The binder covers a helical surface of a STAS/SEC14 domain-containing protein from Hymenobacteraceae, where charged and polar side chains lie beside hydrophobic ones.

Target sequence: MRHIQLITTNYLKLEYNALDNYLYVEWFGALENEAIIQGYDQTLYYLKKEHCQKLLDNHLEVEGIWADLAEWFAQDWHIRAEKAGLQYHAVVYSKSHFSRLSTDKAIKMVQTGIVEGFETVHEAEGWLTNL

Starting nanobody (VHH): QVQLVETGGGLVQPGGSLRLSCAASGFIFFFGLMGWARQVPGKGLEWVSYITFAGKTYYQSSVKGRFTISRDNAKSTVYLQMNSLKPEDTAVYYCARILLYFPEVYLYDDDTYWGQGTQVTVSS

The predicted pose of the binder on its target:
Amino acid sequence: MRHIQLITTNYLKLEYNALDNYLYVEWFGALENEAIIQGYDQTLYYLKKEHCQKLLDNHLEVEGIWADLAEWFAQDWHIRAEKAGLQYHAVVYSKSHFSRLSTDKAIKMVQTGIVEGFETVHEAEGWLTNL
Amino acid sequence: QVQLVETGGGLVQPGGSLRLSCAASGFIFFFGLMGWARQVPGKGLEWVSYITFAGKTYYQSSVKGRFTISRDNAKSTVYLQMNSLKPEDTAVYYCARILLYFPEVYLYDDDTYWGQGTQVTVSS
């Protein structure tokens, strides 16, 4: 499988999977709110640039709580992303119980039903590729 | 519906000061990246200053040291204090909710929100 690396930092990896036509984002560590906002806006930039309708959003290595951004995720970022053509957003839950609660809150606030939570990257990828 | 309403423009002599205000509504202001851009007569838009959610500020080199951006999250308002004004600062100033796609500020993105603008004229 060939992933094209777009961004690599100490807290964010963003790649385009050209074979299966989805964007892959992976987050690491305890993230400041500004980093989360910027990372999602960078993801949106590449969703537009690659004309991509599918996002694999890997939170496995996320630590800490980010629940105060749940409304922003659902009512700001997700509205913009869906307008830009995002149709399937697979989120892989964090191994951290605290971070999982933040992710679950954010997912549940997205009312269009295009966001789905998964326990593993394999399950999330299977969902995106069998659409 | 997003609304950005600028006030505080006007006519001022060189060396004078003005304070611009921008009242925002229709989006989650607290997490918004807010800024000012200007349209100098006969030129395109150029960014002037922006301020992050965390309060970190950035300035175009031509205004750094003379202009100060600030925000009041409780009032959903962003400000631009303009001191030591020069004739070349004459422009229509627009408040914006902007997007930063590293390495640069993107003024023409579909998701950038703009006010209607306020005229600043620096002339003797």

Residues are numbered sequentially along each chain, not by an antibody scheme, and all replacements are in the binder. Every structure and binding effect here is computed, not measured.

## Variant 1

What does L to H at position 100, in CDR3, do?

Prediction: The modelled interface deteriorates, so the starting design remains the current lead. Leucine only grazes target Q38, yet with histidine the binder has no reliable placement. That faint contact does not explain the loss.

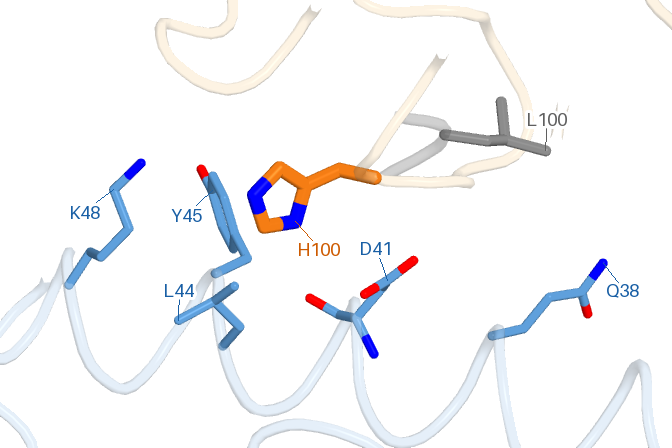
L to H at position 100, with the old side chain gray, the new one orange, and target Q38, D41, L44, Y45 and K48 blue. Each close-up shows one of several predicted models, with close polar atoms joined by dashes; the text counts only contacts that most of the models share.

## Variant 2

How does F to L at position 31, in CDR1, fare?

Prediction: It is predicted to weaken binding and is dropped. Phenylalanine rests against target I37, L69 and W72, whereas the leucine variant cannot be placed with confidence. This hydrophobic patch may prefer a broad aromatic ring.

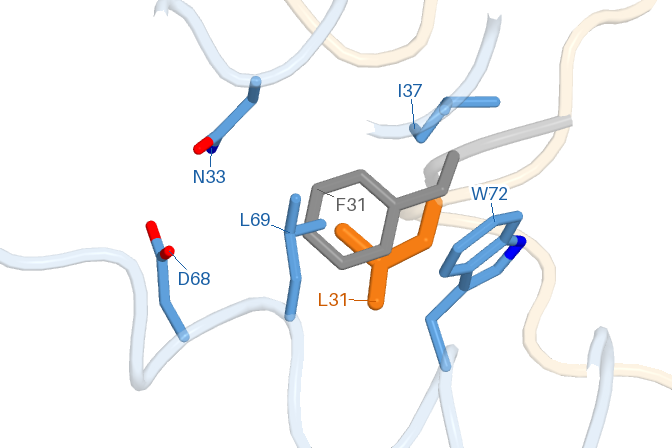
F to L at position 31, with target N33, I37, D68, L69 and W72.

## Variant 3

What follows from L to F at position 99, in CDR3?

Prediction: The modelled interface improves, making this the current lead. Leucine touches target D41; phenylalanine also reaches target R80, probably because its ring spans more surface. Elsewhere, the backbone of binder F102 gains a hydrogen bond to target Q42, and binder D111 a salt bridge with target K83.

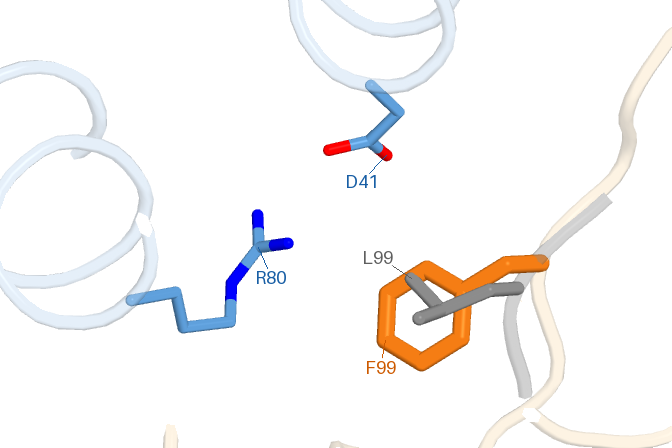
L to F at position 99, with target D41 and R80.

## Variant 4

What about F to V at position 53, in CDR2?

Prediction: Binding is predicted to strengthen, and V53 is carried forward. Phenylalanine lies against target N33, E34 and I37, valine here against I37 alone. The smaller side chain may let the loop settle, since the backbone of binder A54 gains a hydrogen bond to target E34.

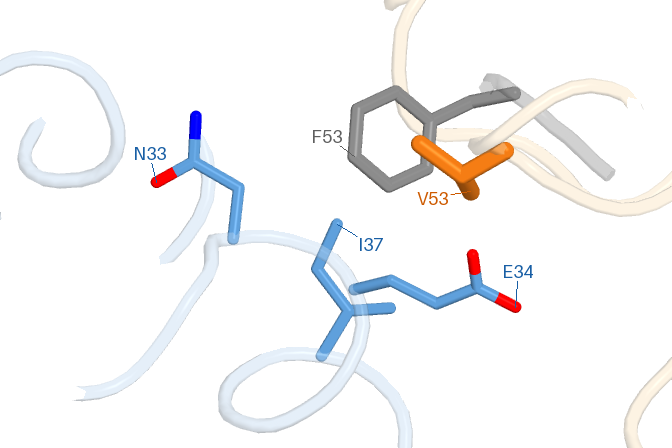
F to V at position 53, with target N33, E34 and I37.

## Variant 5

How does P to G at position 103, in CDR3, compare?

Prediction: The modelled interface holds about level, and proline stays. Neither residue keeps a contact with the target. Binder F102 gains packing against target Y45 and Y46 but loses its hydrogen bond to target Q42, while binder Y101 leaves target D41. These shifts may cancel.

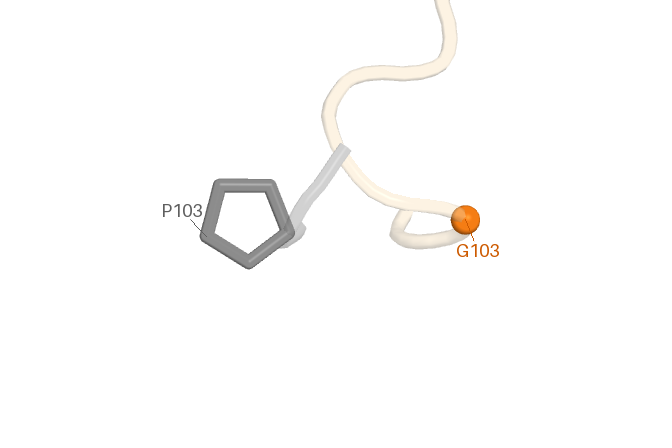
P to G at position 103, with the old binder laid onto the new pose.

## Variant 6

What does F to R at position 99 do?

Prediction: The modelled interface deteriorates sharply, so F99 stays. The ring sits against target D41 and R80, but arginine yields no dependable pose. Although it could in principle pair with the aspartate, lost ring packing and repulsion from target R80 may outweigh that.

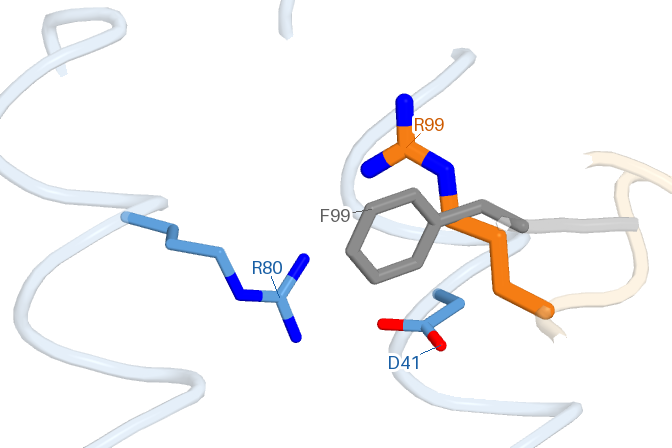
F to R at position 99, with target D41 and R80.

## Variant 7

How does F to Y at position 99 fare?

Prediction: Tyrosine is predicted to weaken binding and is not kept. It retains the packing against target R80 but loses target D41. Its added hydroxyl may be hard to accommodate, suggesting that the site prefers a nonpolar ring.

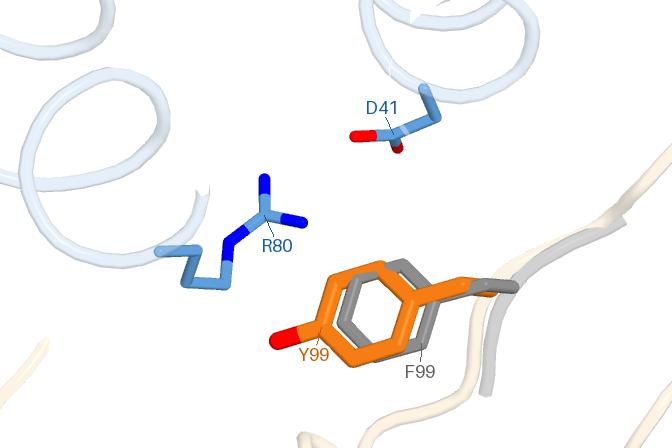
F to Y at position 99, with target D41 and R80.

## Variant 8

What follows from F to K at position 30, in CDR1?

Prediction: The modelled interface improves, and K30 joins the current lead. Neither side chain touches the target consistently, so contacts do not explain the gain. Lysine might suit an exposed position facing a largely acidic surface.

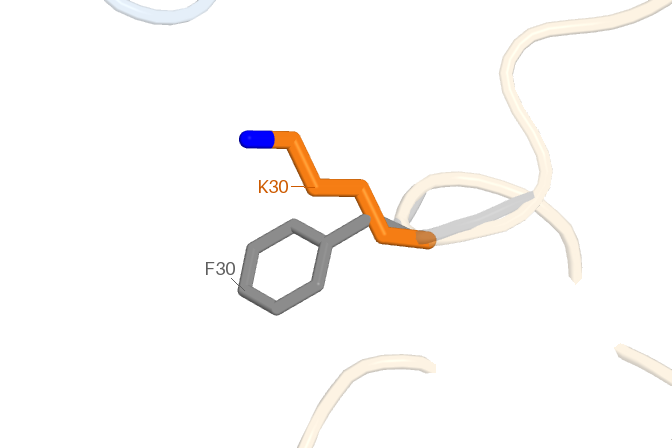
F to K at position 30, with no target residue close enough to draw.

## Variant 9

What about G to A at position 32, in CDR1?

Prediction: Modelled binding is essentially unchanged, and glycine stays. With or without the added methyl group, this position makes no lasting contact with the target.

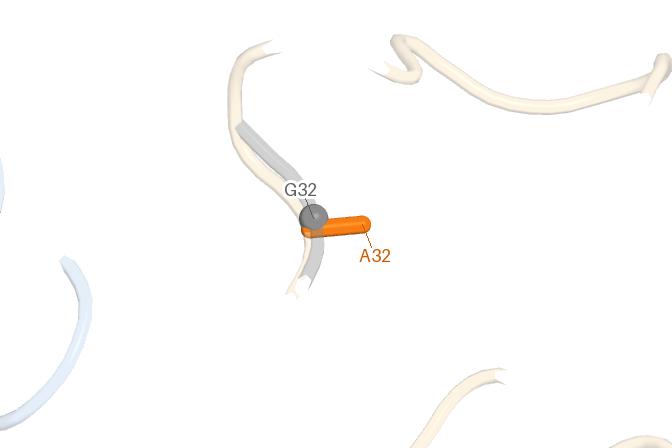
G to A at position 32, with no target residue close enough to draw.

## Variant 10

How do F to L at position 31 and Y to D at position 101, in CDR3, fare together?

Prediction: The pair is predicted to weaken binding and is dropped. Leucine here keeps phenylalanine's contacts with target I37, L69 and W72. Position 101 trades packing against target Q42 and Y45 for a backbone hydrogen bond to target Q38, and brings a negative charge near target E34. Neighbouring CDR3 contacts also rearrange. Repulsion or the smaller side chain at 31 could be responsible, but this variant cannot separate them.

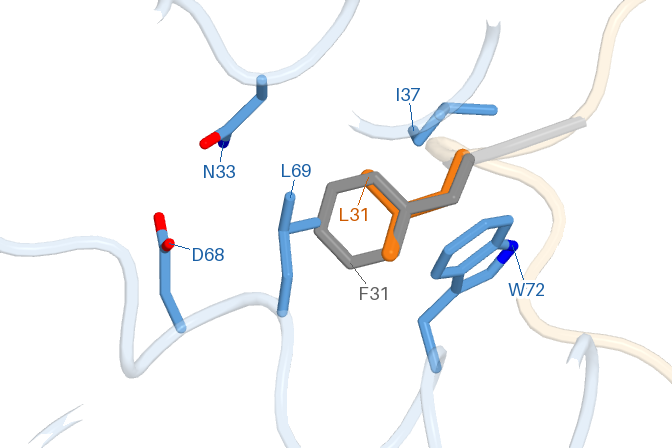
F to L at position 31, with target N33, I37, D68, L69 and W72.

## Variant 11

What does V to Y at position 105, in CDR3, do?

Prediction: The modelled interface is much the same, so valine remains. Neither residue engages the target steadily, and the extra bulk apparently finds no partner.

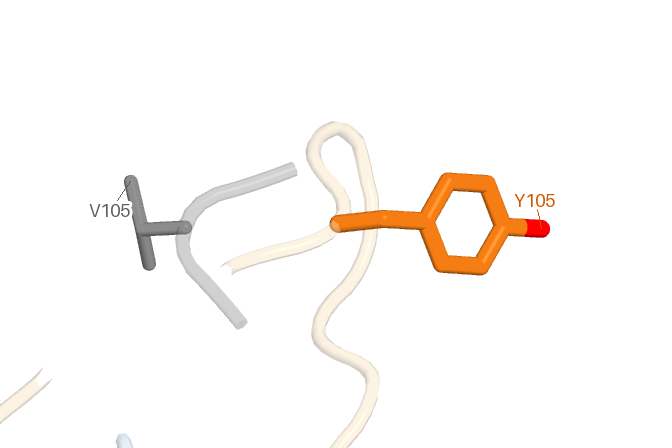
V to Y at position 105, with the old binder laid onto the new pose.

## Variant 12

How does D to E at position 110, in CDR3, compare?

Prediction: Expected binding holds steady, and D110 stays. Aspartate merely brushes target K48, while the longer glutamate forms a salt bridge with it; binder A54 also gains packing against target E34. The bridge may add little because binder D109 and D111 pair with that lysine from the start.

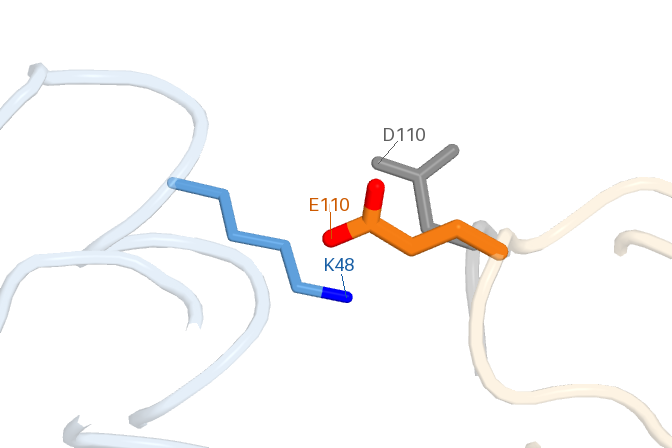
D to E at position 110, with target K48.

## Variant 13

What follows from A to G at position 54, in CDR2, with F to D at position 102, in CDR3?

Prediction: The modelled interface stays about level, and neither is kept. Position 54 retains its backbone hydrogen bond to target E34, which needs no side chain. Position 102 loses its packing against target I7 and its hydrogen bond to target Q42. New contacts may compensate: binder L100 meets target Y45, and binder Y101 shifts to target E34 and Q38.

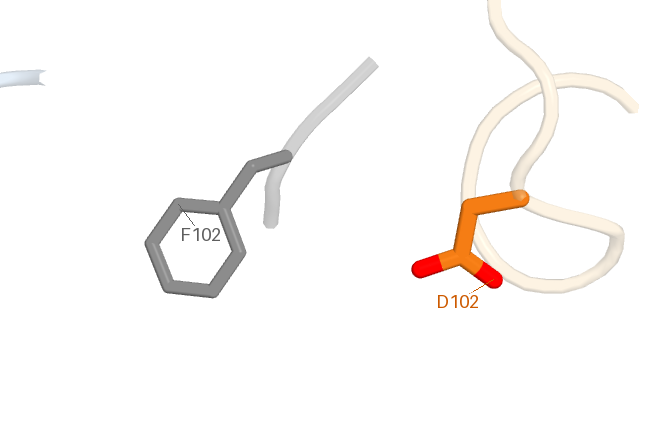
F to D at position 102, with the old binder laid onto the new pose.

## Variant 14

What about V to S at position 53 with Y to L at position 101?

Prediction: Modelled binding hardly changes, and the current lead stands. Valine, which by now packs against both target E34 and I37, gives way to a serine that only skims them. Position 101 exchanges target Q42 and Y45 for a backbone hydrogen bond to target Q38. Added packing of binder T52 and A54 against target E34 may help offset the losses.

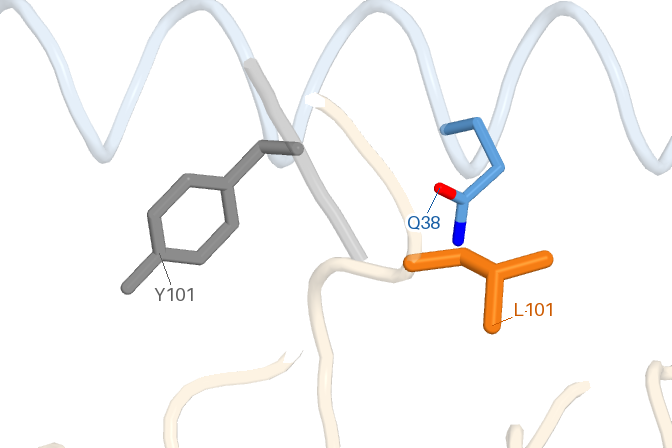
Y to L at position 101, with target Q38 and the old binder overlaid.

## Variant 15

How do Y to M at position 101 and F to N at position 102 fare together?

Prediction: The modelled interface improves, and both are kept. Methionine lies against target Q38, whereas tyrosine covers target Q42 and Y45. Asparagine gives up phenylalanine's contacts with target I7 and Q42, and binder D111 leaves target R80. Binder L100 takes over target Q42 and Y45, so the loop may fit better without the two rings, though neither replacement can be credited alone.

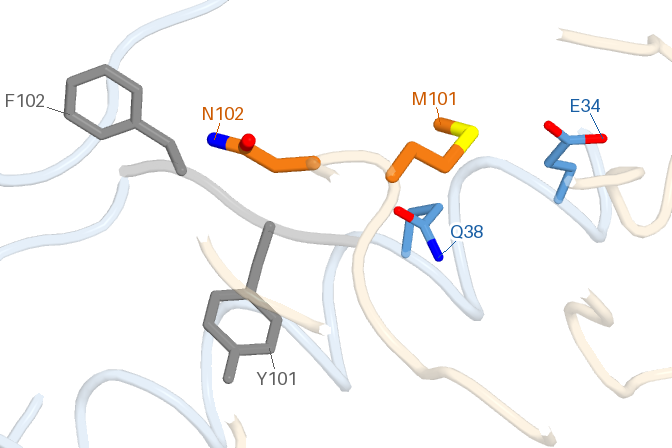
Y to M at position 101 and F to N at position 102, with target E34 and Q38 and the old binder overlaid.

## What the target wants

Variant 15 ranks best overall, combining K30, V53, F99, M101 and N102 in a confidently modelled interface that is far better than the starting one.

Final sequence: QVQLVETGGGLVQPGGSLRLSCAASGFIFKFGLMGWARQVPGKGLEWVSYITVAGKTYYQSSVKGRFTISRDNAKSTVYLQMNSLKPEDTAVYYCARIFLMNPEVYLYDDDTYWGQGTQVTVSS

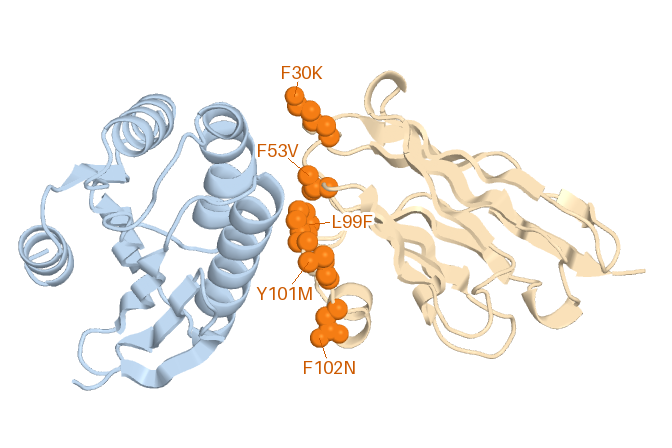
The final complex, with the target pale blue, the binder pale orange and side chains that differ from the start as orange spheres.

The predictions favor phenylalanine at binder position 31, against target I37, L69 and W72, and at 99, against target D41 and R80. They favor compact valine at 53 and leucine at 100, which covers target D41, Q42 and Y45. Binder I28 adds packing against target E71 and W72.

Polar contacts accompany this packing: binder T52 and the A54 backbone hydrogen-bond to target E34, binder R97 pairs with target D76, and acidic binder D109 and D111 pair with target K48.

In the binder, the predictions also favor lysine at 30 and M101 together with N102. They disfavor histidine at 100, leucine at 31 (alone or with aspartate at 101), and tyrosine or especially arginine at 99.